# Reading a minibinder's interface with a Corynebacterium DUF306 protein

The target is a DUF306 domain-containing protein from Corynebacterium, possibly a single domain of it: MSITRSCLVVLPAAAVLLSSCGADDGPDRVTGVDWQVTSVGDQNFDAPEQATTRLTLGASSFTGASGCVHFSGNVTWHGSGDSATVTLTDLQTTVEGDCGPADRYNADQLTDILGTPDLRWTVDDSASLREFRLWDSDSPRRSIRFSG

The starting design is a 93-residue minibinder: NEEDLSEVSIEKVEEIAAMARIVWRVRKAYPGKGSIKYKKAMELLEERAKESNIPRRILKFLKWVIENSDEKEELEEGIEELVEKVKRKAEEQ

The site on the target combines helical residues (Pro48, Glu49, Pro101, Ala102, Arg104, Tyr105, Asp108, Gln109) with loop residues (Asp42, Gln43, Asn44, Asp46, Asp98, Cys99, Gly100, Arg141). The binder faces it mainly with helices 3 and 4, and its Trp64 rests against the target's Arg104 and Tyr105 while hydrogen bonding to Asp108.

All structures and binding outcomes here come from computation, not experiment. Each round alters the baseline, meaning the best design so far, and is compared with it.

## Round 1

The binder's Lys60 forms a salt bridge with target Asp42. On helix 4, Glu81 lies against target Pro101 and Ala102, hydrogen bonding to the Ala102 backbone, and Lys85 pairs with target Asp46 and Glu49. What does K60L/E81Y/K85P do?

Result: The variant is a poorer predicted binder. Tyr81 keeps the packing but not the hydrogen bond, Leu60 only grazes target Tyr105, and Pro85 has no lasting contact. Lost polar contacts or a proline-strained helix could be responsible, but the changes cannot be separated.

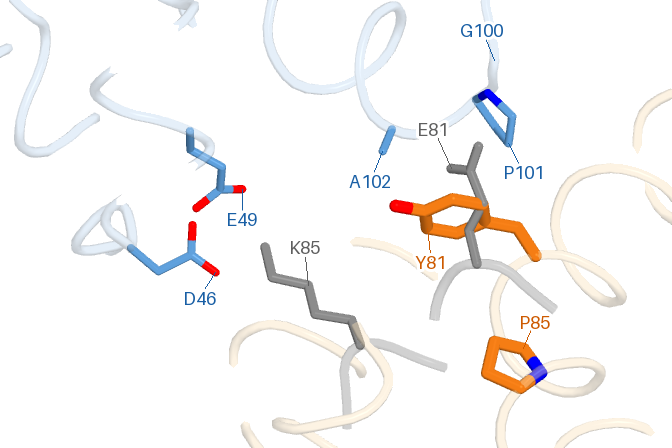
E81Y and K85P beside target Asp46, Glu49 and Gly100 to Ala102, with old side chains gray, new ones orange and target residues blue. These views use one predicted model apiece and draw its polar contacts as dashes; some don't hold up in repeat predictions, and the text doesn't count them.

## Round 2

K85Y puts an aromatic ring in place of the helix 4 lysine that pairs with target Asp46 and Glu49. How does it compare?

Result: The prediction is about level, so Lys85 stays. Tyr85 just brushes Asp46, and binder Lys60 switches from target Asp42 to a hydrogen bond with Gln109. The salt bridges at position 85 seem dispensable here.

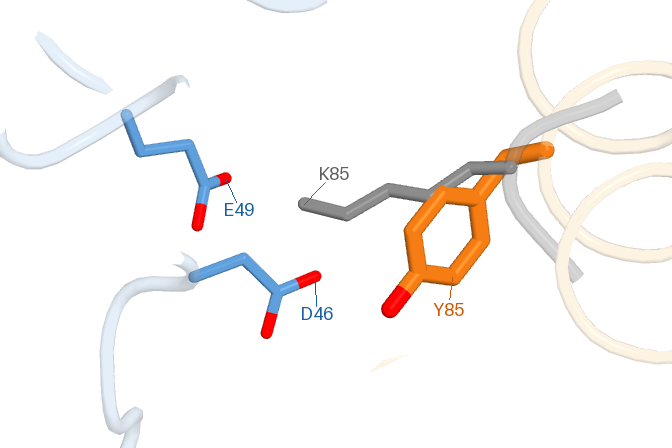
K85Y with target Asp46 and Glu49.

## Round 3

E81R reverses the charge of the binder residue that touches target Pro101 and Ala102 and bonds to the Ala102 backbone. How does the site respond?

Result: This change is expected to hurt. Arg81 finds no stable partner, and binder Arg56, Arg57 and Lys60 lose their salt bridges, although Lys60 reaches target Gln109 and binder Arg88 reaches target Asp46. Arginine cannot accept a hydrogen bond as glutamate can, which may explain the loss.

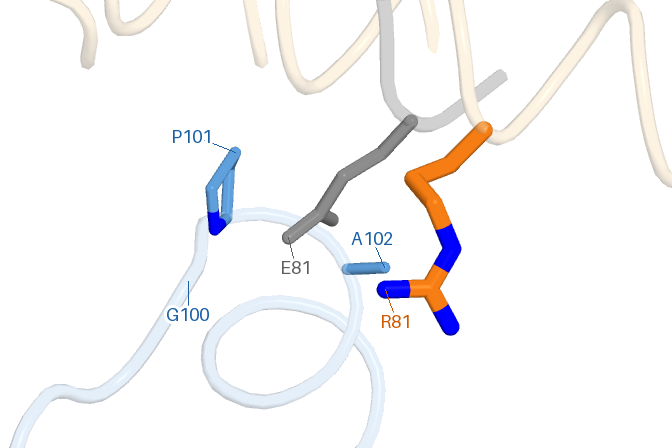
E81R with target Gly100, Pro101 and Ala102.

## Round 4

On helix 3, binder Arg57 leans on target Gln43, bonds to the Asn44 backbone and pairs with Glu49, while binder Lys60 pairs with target Asp42. Gly78, on helix 4, lightly touches target Pro101. What follows from R57H/K60T/G78F?

Result: The variant comes out far behind in the prediction, with no reliable placement on the target. A bulky ring may not fit where glycine sat, but no single change can be blamed.

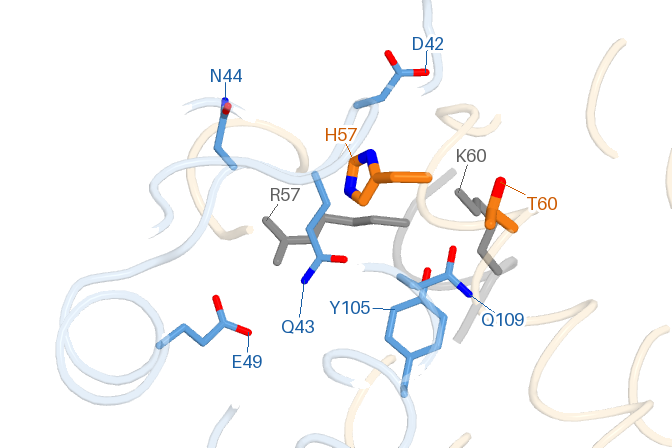
R57H and K60T with target Asp42, Gln43, Asn44, Glu49, Tyr105 and Gln109.

## Round 5

R57Q gives the binder a shorter, neutral side chain where arginine meets target Gln43, Asn44 and Glu49. Which does the prediction prefer?

Result: The glutamine version is a better predicted binder and becomes the baseline. Gln57 only skims Gln43, and binder Lys60 trades target Asp42 for a hydrogen bond to Gln109. The contacts do not explain the gain, since that same switch accompanied no improvement in rounds 2 and 3.

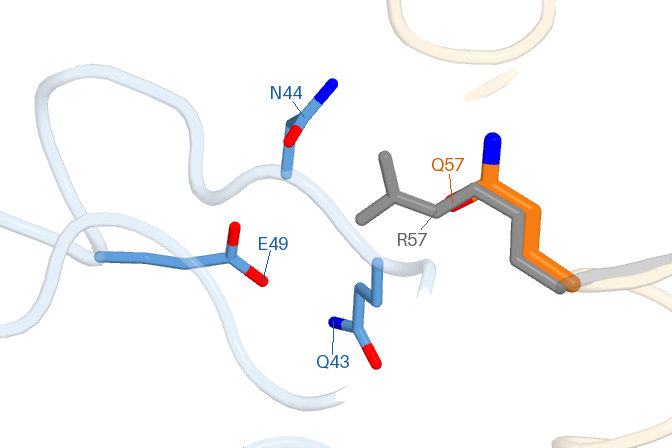
R57Q with target Gln43, Asn44 and Glu49.

## Round 6

Binder Lys60, in helix 3, now hydrogen bonds to target Gln109. What happens with K60P?

Result: Proline comes out behind in the prediction. It makes only glancing contact with target Tyr105, while binder Arg88 gains a salt bridge to target Asp46. Proline lacks the backbone NH that a helix relies on, so it may distort helix 3.

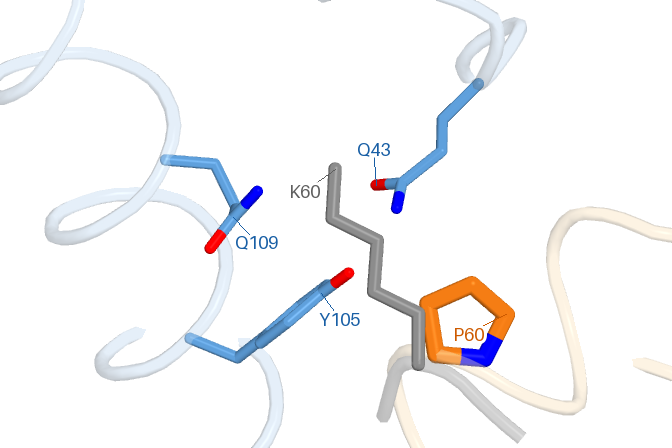
K60P with target Gln43, Tyr105 and Gln109.

## Round 7

Binder Arg56, also in helix 3, pairs with target Asp42 but sits near the like charge of target Arg141. How does R56K fare?

Result: Predicted binding is essentially unchanged, and the baseline stands. Lys56 holds no regular contact, and the bridge from binder Arg88 to target Asp46 appears again. Losing an attraction and a repulsion together may roughly cancel.

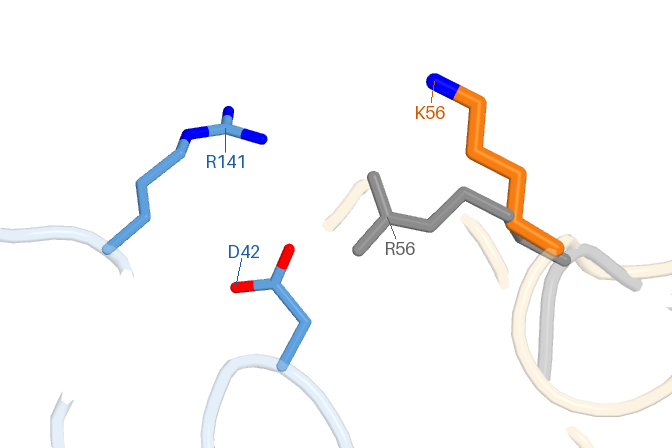
R56K with target Asp42 and Arg141.

## Round 8

K60N replaces the binder lysine that bonds to target Gln109 with a short amide. What is the effect?

Result: The prediction hardly moves, so Lys60 is kept. Asn60 grazes target Tyr105, and binder Arg88 pairs with target Asp46. These contacts match those seen with proline, which suggests that round 6 suffered from its effect on the backbone more than from the missing hydrogen bond.

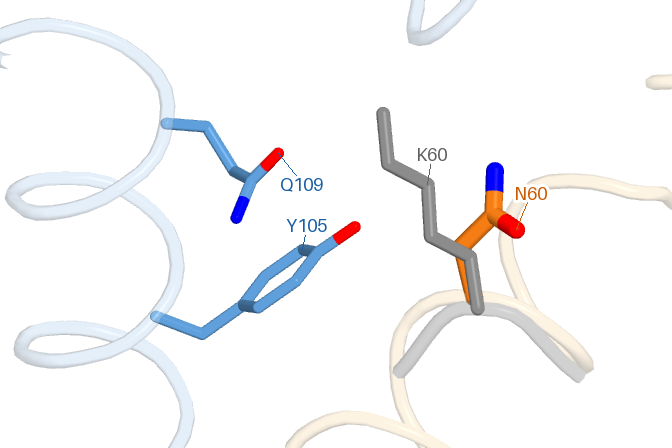
K60N with target Tyr105 and Gln109.

## Round 9

The binder's Glu2, in a loop, and Gln57 lightly touch target Asn44 and Gln43 respectively. Its Phe61, in helix 3, sits against target Pro101, Ala102 and Tyr105. Where does E2G/Q57E/F61A land?

Result: It is a much poorer predicted binder, and the complex cannot be modelled with confidence. Removing the ring probably leaves a nonpolar gap, and Glu57 brings negative charge toward an acidic region. Their separate shares are unknown.

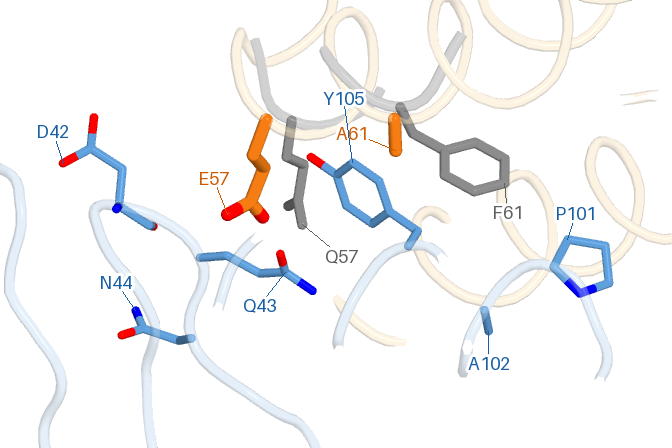
F61A and Q57E with target Asp42, Gln43, Asn44, Pro101, Ala102 and Tyr105.

## Round 10

Binder Glu77, in helix 4, rests on target Pro101. What comes of reversing its charge with E77R?

Result: The change is expected to help greatly, and it joins the baseline. Arg77 forms a salt bridge with target Asp98 and lies along Gly100 and Pro101. Binder Glu81 shifts its packing from Pro101 toward Ala102, and binder Arg88 pairs with target Asp46. Arginine probably suits this spot because its long stem covers the target surface while its positive tip reaches an acid that glutamate would repel.

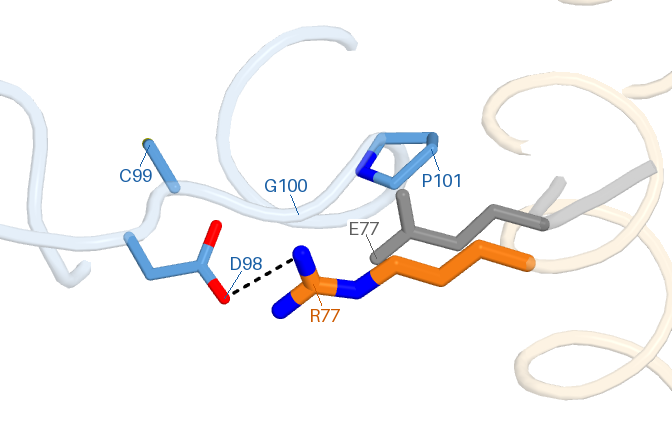
E77R with target Asp98, Cys99, Gly100 and Pro101.

## Round 11

Binder Phe61 covers target Pro101, Ala102 and Tyr105. Binder Glu81 touches target Gly100 and Ala102 and bonds to the latter's backbone, while binder Lys85 pairs with target Glu49. What does F61L/E81K/K85D bring?

Result: The variant falls far behind in the prediction, with no dependable binding position. Lys81 cannot accept a hydrogen bond, Asp85 could repel Glu49, and leucine is smaller than phenylalanine. Any of these might contribute.

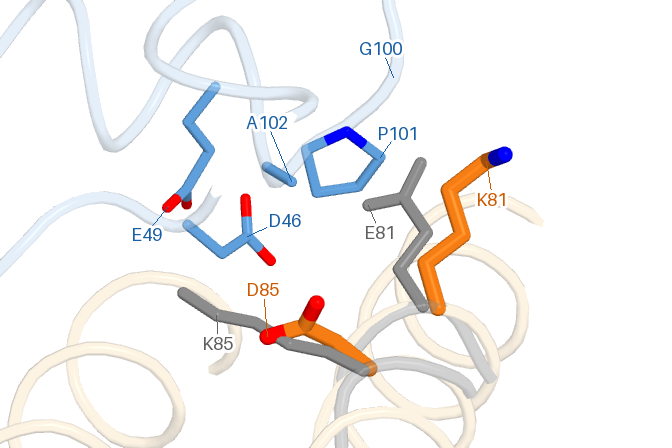
E81K and K85D, with the variant laid onto the earlier design's pose, beside target Asp46, Glu49 and Gly100 to Ala102.

## Round 12

F61V swaps the binder's ring over target Pro101, Ala102 and Tyr105 for a small branched group. How do the two compare?

Result: Valine makes a poorer predicted binder. Of those partners it keeps only Tyr105, and binder Glu81 slips off target Gly100. New hydrogen bonds from binder Gln57 to target Gln43 and Tyr105 do not compensate. Position 61 appears to need the reach of a large side chain.

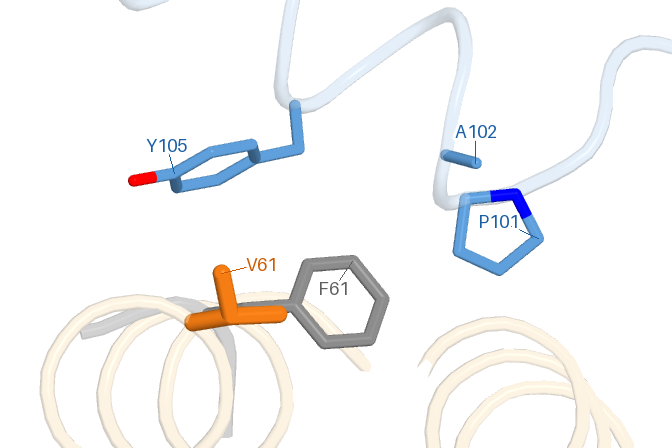
F61V with target Pro101, Ala102 and Tyr105.

## Round 13

Binder Glu81 touches target Gly100 and Ala102 and bonds to the Ala102 backbone. What if E81V makes it nonpolar?

Result: The swap is expected to hurt. Val81 makes only faint contact with target Pro101 and Ala102. Binder Phe61 also loses Ala102, and binder Arg77 loses Gly100. The backbone hydrogen bond may help seat these neighbors.

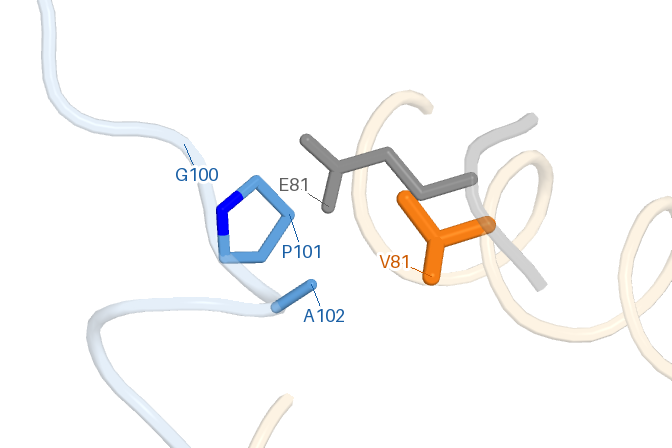
E81V with target Gly100, Pro101 and Ala102.

## Round 14

Along helix 4, Arg77 pairs with target Asp98 and covers Gly100 and Pro101, Glu81 bonds to the target's Ala102 backbone, and Lys85 pairs with target Glu49. How does R77Q/E81Q/K85R perform?

Result: It comes out behind in the prediction. Gln81 keeps the backbone bond and Arg85 keeps the salt bridge, but Gln77 retains only Pro101. Losing Asp98 is the likeliest cause, in line with round 10, though this round does not isolate it.

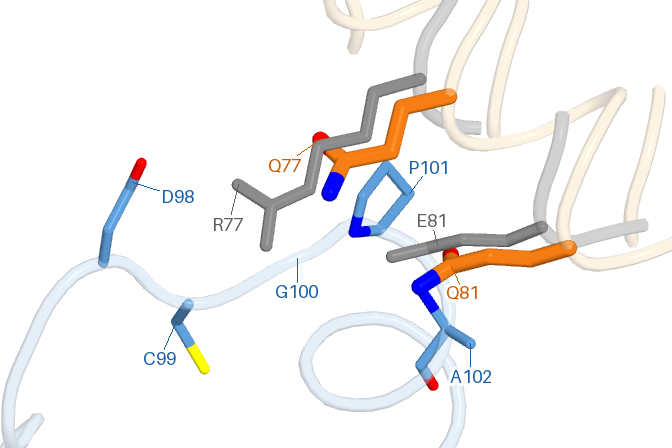
E81Q and R77Q with target Asp98 to Ala102.

## Round 15

R56Q removes the binder charge that lies near both target Asp42, its salt bridge partner, and target Arg141. What does that do?

Result: Predicted binding stays about the same, and Arg56 remains. Gln56 has no persistent contact, and binder Glu81 loses target Gly100. As with lysine, the arginine's net contribution looks small.

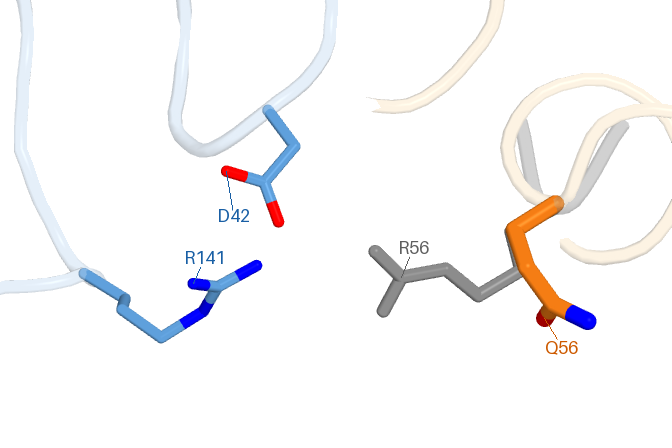
R56Q with target Asp42 and Arg141.

## Round 16

E81I places a larger branched hydrocarbon where binder Glu81 meets target Gly100 and bonds to the Ala102 backbone. Where does it rank?

Result: Isoleucine gives a far poorer predicted binder. It nestles against target Pro101 and Ala102 but cannot make the hydrogen bond. Again binder Phe61 loses Ala102 and binder Arg77 loses Gly100. Nonpolar packing seems no substitute for that bond, although the contacts leave unclear why this loss is larger than with valine.

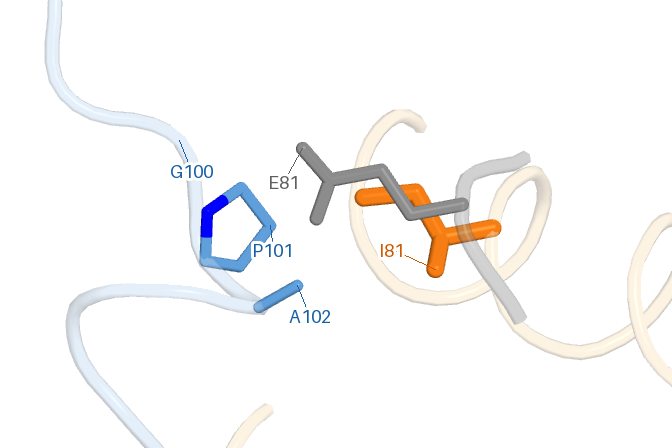
E81I with target Gly100, Pro101 and Ala102.

## Round 17

Binder Glu3, in the N-terminal loop, has no regular partner. On helix 4, Glu81 touches target Gly100 and bonds to the Ala102 backbone, and Lys89 grazes target Asp46. What is the outcome of E3N/E81Q/K89A?

Result: The variant comes out ahead in the prediction and becomes the baseline. Asn3 hydrogen bonds to both the side chain and backbone of target Asp42. Gln81 keeps its packing and bond at Ala102, Ala89 stays clear of the target, and binder Phe61 loses Ala102. The new bonds and reduced negative charge near an acidic site are plausible reasons, but credit belongs to the set.

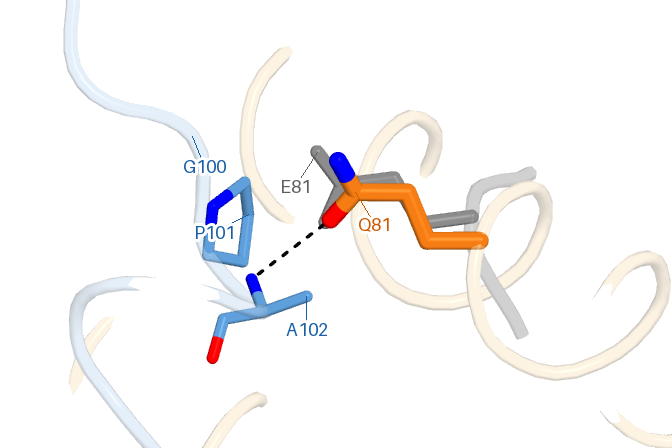
E81Q with target Gly100, Pro101 and Ala102.

## The final design

The best design overall carries E3N/R57Q/E77R/E81Q/K89A: NENDLSEVSIEKVEEIAAMARIVWRVRKAYPGKGSIKYKKAMELLEERAKESNIPRQILKFLKWVIENSDEKEELERGIEQLVEKVKRAAEEQ

It is a far better predicted binder than the start, and its interface is modelled with confidence.

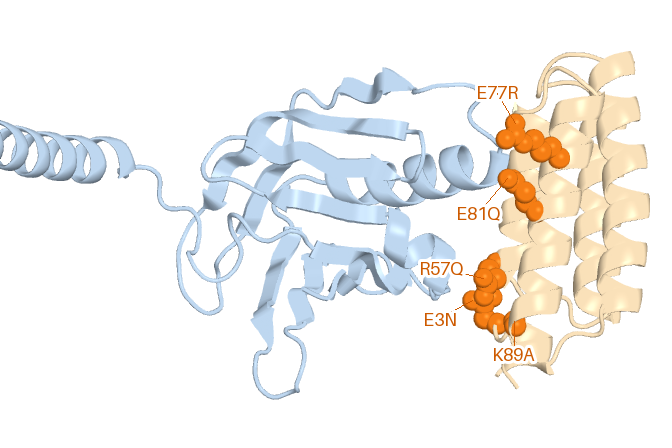
The whole final complex, with the target pale blue, the binder pale orange and side chains that differ from the start as orange spheres.

## What this target wants

The predictions favor a binder built around the target's stretch from Asp98 to Asp108. At binder position 77 they favor a long, positive side chain, with arginine reaching Asp98 across Gly100 and Pro101. Position 81 does best with glutamate or glutamine, both able to hydrogen bond to the Ala102 backbone. At position 61, phenylalanine against target Tyr105 is preferred to valine. Binder Trp64 spans target Pro101, Arg104, Tyr105 and Asp108 and looks central, although it was never varied.

Around this core, glutamine is favored over arginine at binder position 57, and Asn3, bonded to target Asp42, belongs to a favorable combination. Binder positions 56, 60 and 85 each tolerate losing their polar contacts, so a salt bridge in a model need not add predicted affinity.

The predictions argue against proline at binder position 60, a small side chain at 61, a return to glutamate at 77, and arginine, valine or isoleucine at 81. Even on this acidic site, adding positive charge is favored only where the side chain finds a partner.